The binder covers a surface of the chemotaxis protein CheW from Bacillales where strands, short helical stretches and loops present hydrophobic side chains, interspersed with polar and charged ones. It is a helical minibinder of 75 residues that meets this surface mainly through its first and third helices.

Target sequence: MLAEVFKAVIFRVGDEEYGLHIDHVLSIERMQPVTTVPKMPEYVKGVIHLRGIVTPIIELRKALLQSDVEENDDTRIIAVKVDGQPIGLVVDEATDVIDIPLDSIQKLNYGHYDVSFLLGVAKLNDRLLVLIDINNLLRNITSIDEWKNAMS

Starting binder sequence: SFEMKRFKLNLLREFKKLYRAKKKAGISGITFDEVDRLVEEQAKKEGIKSEKSKQIGREFLHALREQLLDVLDRQ

Computed backbone of the complex, before any changes:
Amino acid sequence: MLAEVFKAVIFRVGDEEYGLHIDHVLSIERMQPVTTVPKMPEYVKGVIHLRGIVTPIIELRKALLQSDVEENDDTRIIAVKVDGQPIGLVVDEATDVIDIPLDSIQKLNYGHYDVSFLLGVAKLNDRLLVLIDINNLLRNITSIDEWKNAMS
Amino acid sequence: SFEMKRFKLNLLREFKKLYRAKKKAGISGITFDEVDRLVEEQAKKEGIKSEKSKQIGREFLHALREQLLDVLDRQ
């Protein structure tokens, strides 16, 4: 019997690797100039026009590690769809697209606390991959209405 | 809140780093006291002062400690 798989886009922020399901990924882009937007959290870098759509850009290193990012040739924007809206995620590297067997994913049992953003962990060789539900991680991180209003 | 999601993700990262450091030194296992220190140190880095939030972080790692060790110990 063939095992079902989690098709993951793997990316790095700092010294940690994450995976998100490929069905949420619109594209992976090189860095582009980003137009800043006032009155937003520090981790909101600003916006770009991605294929004609104004797309907010979040610096995940600032969002997760609260540290500055030095962009280099490996830096990428992963454009994802969250609740019907495109959001660009600046990551230190977008390394691979892999199939992860569902039976190799350790779901983390945590009682009554909200871990819906955390699908589980998988160890592949020497790599521990943290699999995230990007919708549940980013829901309400940036109010789309607030930042659209700031653009007006 | 995003801040608590961030905290939990960062706690997983620090747990892994401690595991690797101990494995390199030939020491197995991660104790509840070591978990509590990780939580306190990471909370300080993130500016989390709330004891309730730190307690959530401790309960998160306490509940997951064995599951994480099981994953990390595989092959």

All structures and outcomes here are computed, and none has been confirmed by experiment. Each mutant is made from, and compared with, the baseline, meaning the best design so far.

The K8L mutant is a better predicted binder than the starting design and becomes the baseline. In helix 1, Lys8 lies against target Phe117 and hydrogen-bonds to the backbone of Asp114. Leucine gives up that bond but touches both Phe117 and Tyr113, and binder Met4 and Ile56 also gain contact with that tyrosine. A nonpolar cluster around these target rings probably outweighs the lost bond.

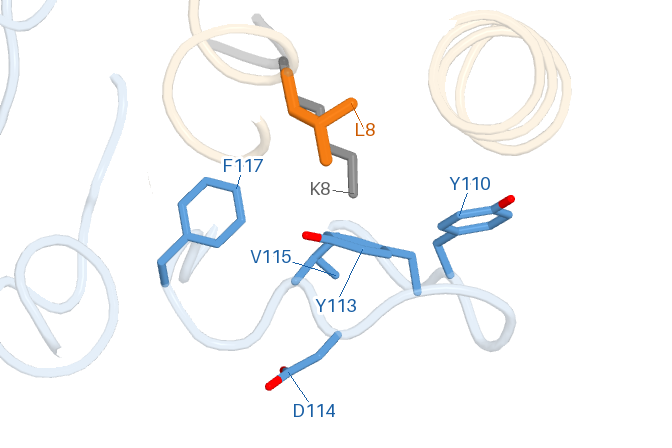
K8L beside target Tyr113, Asp114 and Phe117, with the old side chain gray, the new one orange and target residues blue. Each close-up shows one of several predicted models, with close polar atoms joined by dashes; a bond that most other predictions lack is treated as absent in the text.

R6E gives a far poorer predicted binder and is discarded. Arg6 in helix 1 rests on target Leu64 and Gln66, whereas glutamate keeps Gln66 and trades Leu64 for Ala63. Farther away, binder Leu12 loses target Leu108, and binder Arg74 loses its hydrogen bonds to Ser104 and Gln106. The shorter, oppositely charged side chain may disturb how the whole binder sits.

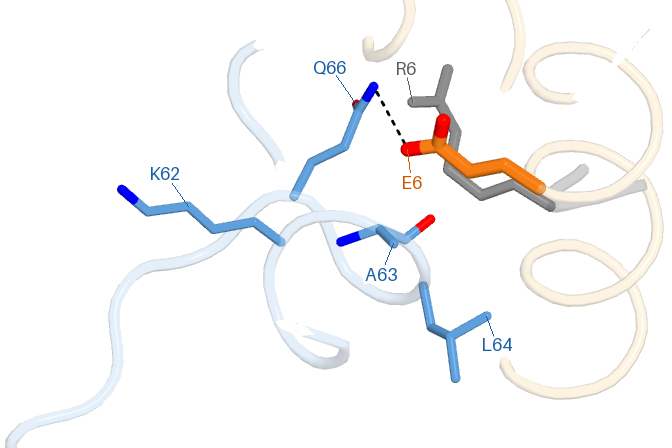
R6E with target Ala63, Leu64 and Gln66.

With K5M+N10L, the design is a poorer predicted binder, and neither helix 1 substitution is kept. Met5 retains target Phe117 and Leu137 and adds Asn140 and Ile141, while Leu10 meets target Leu65. However, the hydrogen bonds from Lys5 and Asn10 to the target backbone, at Asn136 and Leu64 respectively, disappear. The added packing may not repay their loss, although the two effects cannot be separated.

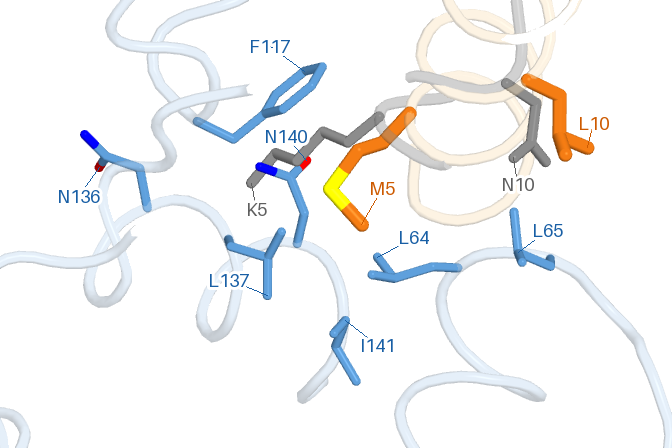
K5M+N10L with target Leu64, Leu65, Phe117, Asn136 and Leu137.

R13E is a poorer predicted binder, so the baseline stands. Both arginine and glutamate at this helix 1 position lie against target Glu16. Since the contact persists, the likely cause is charge repulsion from Glu16 and nearby Asp15.

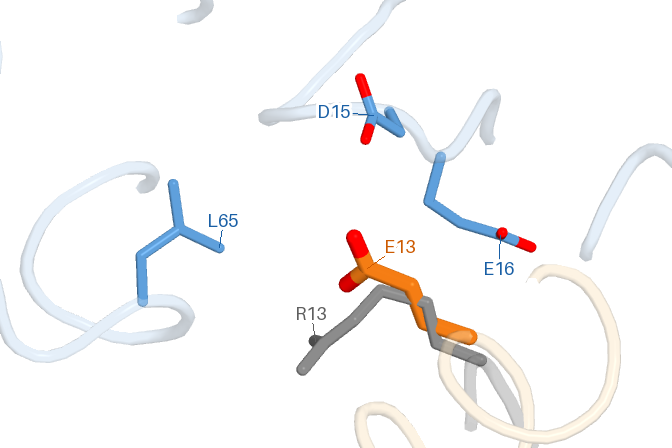
R13E with target Asp15, Glu16 and Leu65.

A63G leaves predicted binding about the same and is not adopted. Glycine removes the methyl group through which Ala63, in helix 3, touches target Tyr110, suggesting that this contact contributes little.

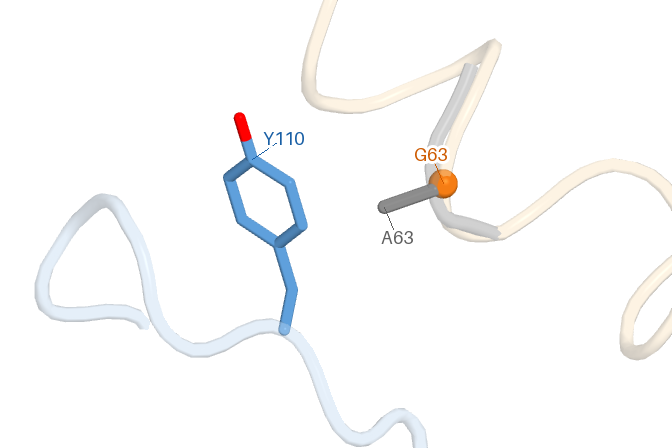
A63G beside target Tyr110.

The K45N mutant is a comparable predicted binder, and the baseline is retained. Lys45 in helix 2 only grazes target Gln66, and asparagine makes no lasting contact, as fits a peripheral position.

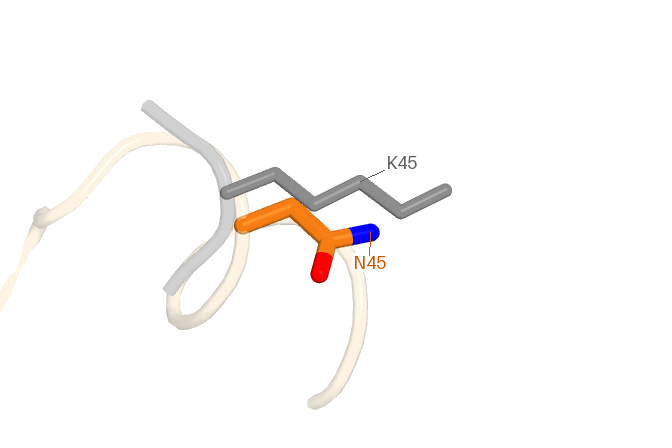
K45N, with no target residue close enough to be drawn.

L12I+K17N yields a better predicted binder, and both helix 1 substitutions join K8L in the baseline. Leu12 contacts target Leu108 and Leu118, while the β-branched isoleucine keeps only Leu118 in this model. Asn17 drops the marginal contact of lysine with target Asp15, and binder Arg74 loses its hydrogen bond to Gln106. These losses do not explain the gain, and neither substitution can be credited alone.

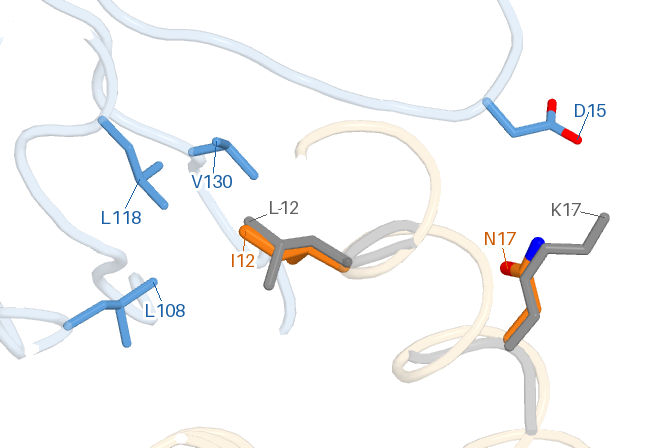
L12I+K17N with target Asp15, Leu108, Leu118 and Val130.

L64S is a better predicted binder and is carried forward. Binder Leu64 in helix 3 sits against target Leu108, which serine scarcely reaches. Binder Phe60 and Gln67 now pack against Leu108 instead, and Gln67 hydrogen-bonds to the target backbone at Lys107, although binder Ala63 leaves Tyr110. The smaller residue plausibly lets its neighbours settle onto this target loop.

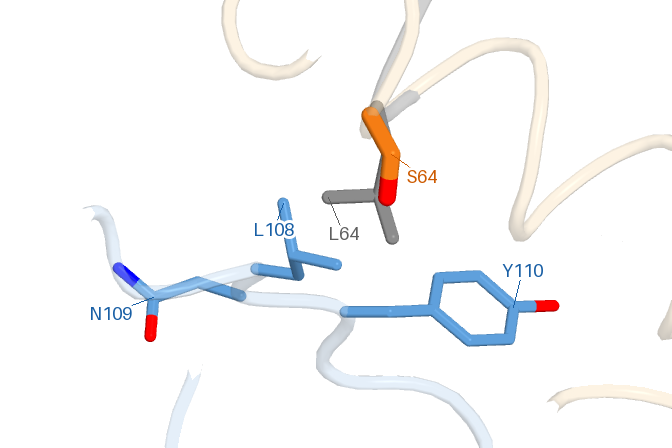
L64S with target Leu108, Asn109 and Tyr110.

L72V makes the design a poorer predicted binder and is set aside. At the end of helix 3, Leu72 contacts target Leu128, and its backbone hydrogen-bonds to Lys123. Valine hardly reaches Leu128 and lacks that bond, and binder Lys16, Gln67 and Arg74 lose bonds to the target backbone. New contacts, including binder Val71 with Leu128, apparently cannot replace the reach of leucine.

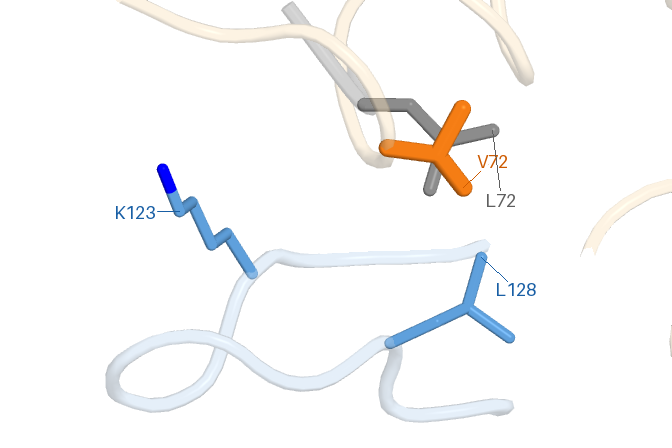
L72V with target Lys123 and Leu128.

The K5L+V71Y mutant is a far poorer predicted binder and is not kept. In helix 1, Leu5 adds target Leu64 and Ile132 but forfeits the bond to Asn136. In helix 3, Val71 nestles among target Gln106, Val121, Ala122 and Lys123, whereas tyrosine keeps only Lys123 and extends to Asp126, Arg127 and Leu128. The binder shifts, with Met4 leaving target Tyr113 and Leu8 leaving both Tyr113 and Phe117. The new ring may be too bulky for the valine site, but either substitution could be responsible.

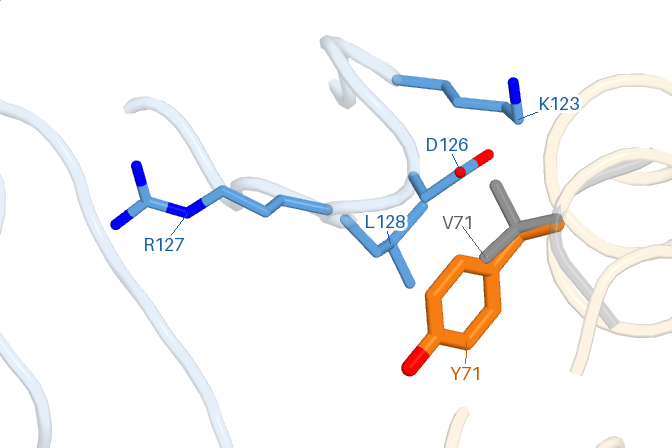
V71Y with target Lys123, Asp126, Arg127 and Leu128, the old binder laid onto the new pose.

With I56L, predicted binding is essentially unchanged, and isoleucine stays. Leucine at this helix 3 position preserves contact with target Tyr113 and adds Tyr110, so either isomer seems to suit these rings.

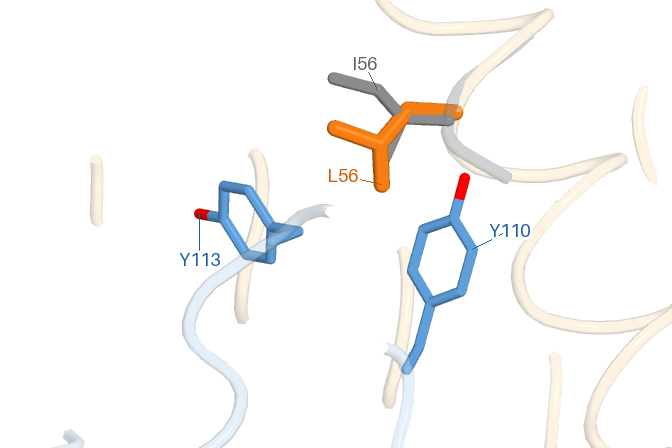
I56L with target Tyr110 and Tyr113.

F60R produces a poorer predicted binder and is discarded. From helix 3, Phe60 lies among target Leu108, Tyr110, Val115 and Leu118. Arginine gains Tyr113 but loses both leucines, while binder Glu59 parts from target Tyr110 and binder Leu68 from Val121. A flexible, charged side chain probably fills this hydrophobic patch less well than an aromatic ring.

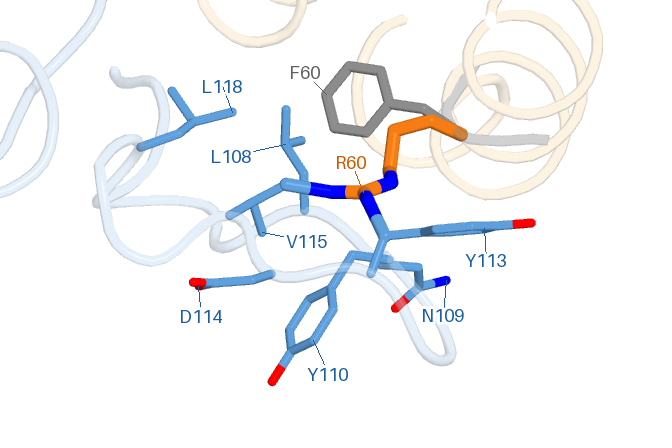
F60R with target Leu108, Tyr110, Tyr113, Val115 and Leu118.

I12P+R13K is a poorer predicted binder, leaving the baseline in place. Ile12, which in the current baseline contacts target Leu108 and Leu118, becomes a proline that only brushes Leu108 and Leu128. Lys13 preserves the positive charge and the contact with target Glu16. Proline is the likelier cause, since it sheds packing and can distort helix 1, but it is not tested alone.

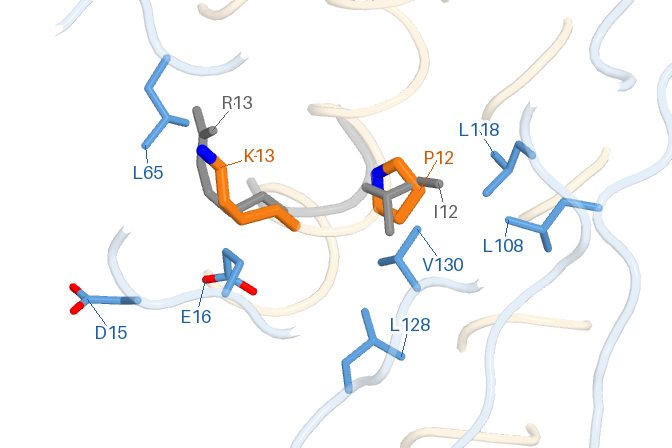
I12P+R13K with target Glu16, Leu108, Leu118 and Leu128.

E14A gives a similar predicted binder and is not carried forward. Neither side chain at this helix 1 position steadily touches the target. Neighbours gain contacts, including a salt bridge from binder Arg13 to target Asp15, without evident benefit.

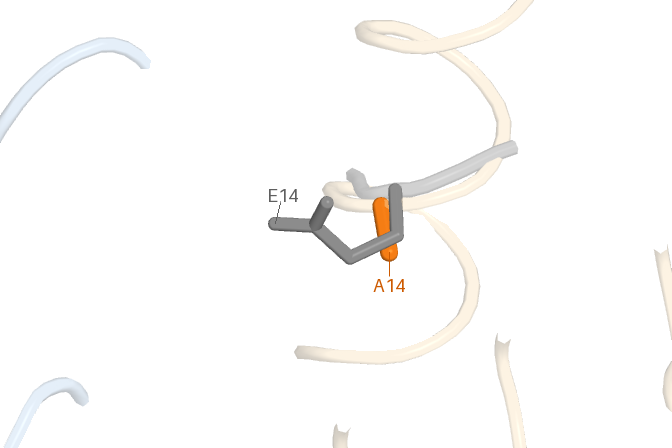
E14A, with no target residue near enough to be shown.

The K16D mutant is about as good a predicted binder as the baseline, which is retained. Lys16 in helix 1 forms a salt bridge with target Glu16 and bonds to the backbone of Asp15. Aspartate instead pairs with target Arg127 and bonds to the backbone of Leu128. These new partners may offset both the lost bonds and the like charge of Glu16 close by.

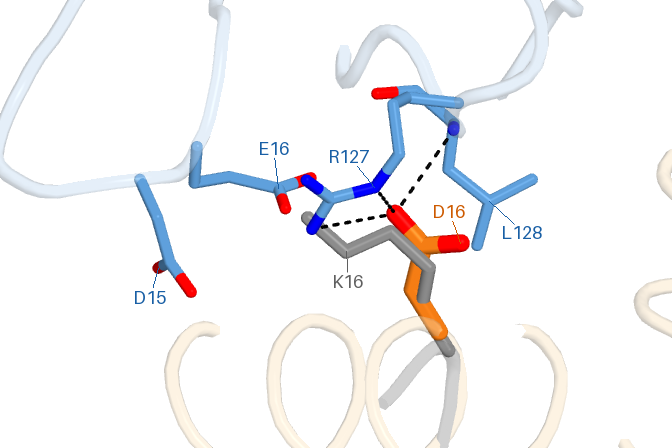
K16D with target Asp15, Glu16, Arg127 and Leu128.

R20S makes little difference to predicted binding and is not adopted. Arg20 in helix 1 hydrogen-bonds to the backbone of target Asp126, while serine has no stable partner, so that bond appears dispensable.

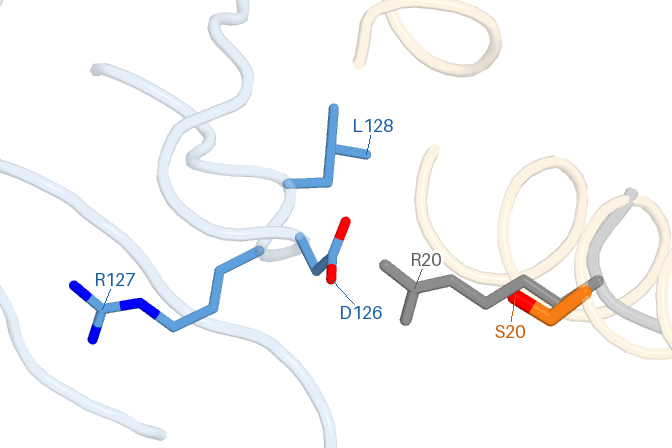
R20S with target Asp126, Arg127 and Leu128.

The best design overall is K8L+L12I+K17N+L64S, a far better predicted binder than the start, with a confidently modelled interface.

Final binder sequence: SFEMKRFLLNLIREFKNLYRAKKKAGISGITFDEVDRLVEEQAKKEGIKSEKSKQIGREFLHASREQLLDVLDRQ

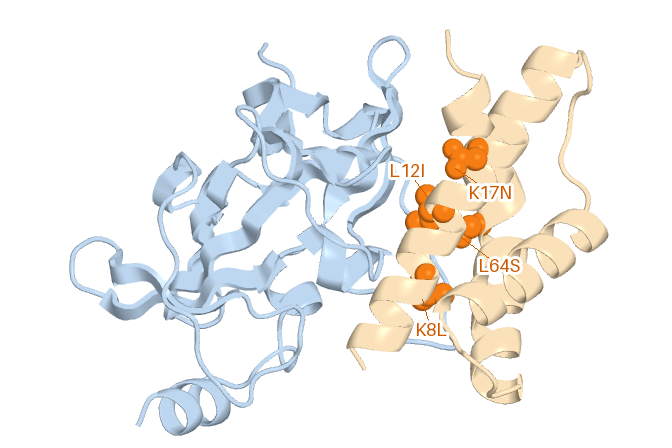
The final complex, with the target pale blue, the binder pale orange and side chains that differ from the start as orange spheres.

Against this CheW surface, the predictions favor a nonpolar centre built from helices 1 and 3. Binder Leu8 covers target Tyr113 and Phe117, while an aliphatic residue at position 12 and aromatic Phe60 cover target Leu108 and Leu118. Compact Val71 sits by target Val121, and position 72 does better with the reach of leucine toward target Leu128. At binder position 64, a small serine is preferred to leucine.

Around that centre, the predictions favor keeping binder Arg6 against target Leu64 and Gln66, Arg13 beside target Glu16 and, less certainly, Lys5 and Asn10 as hydrogen-bond donors to the target backbone. Binder positions 14, 16, 20, 45, 56 and 63 tolerate the substitutions tried. The changes to avoid are glutamate at 6 or 13, arginine at 60 and valine at 72, and probably also proline at 12 and tyrosine at 71, each seen only alongside another substitution.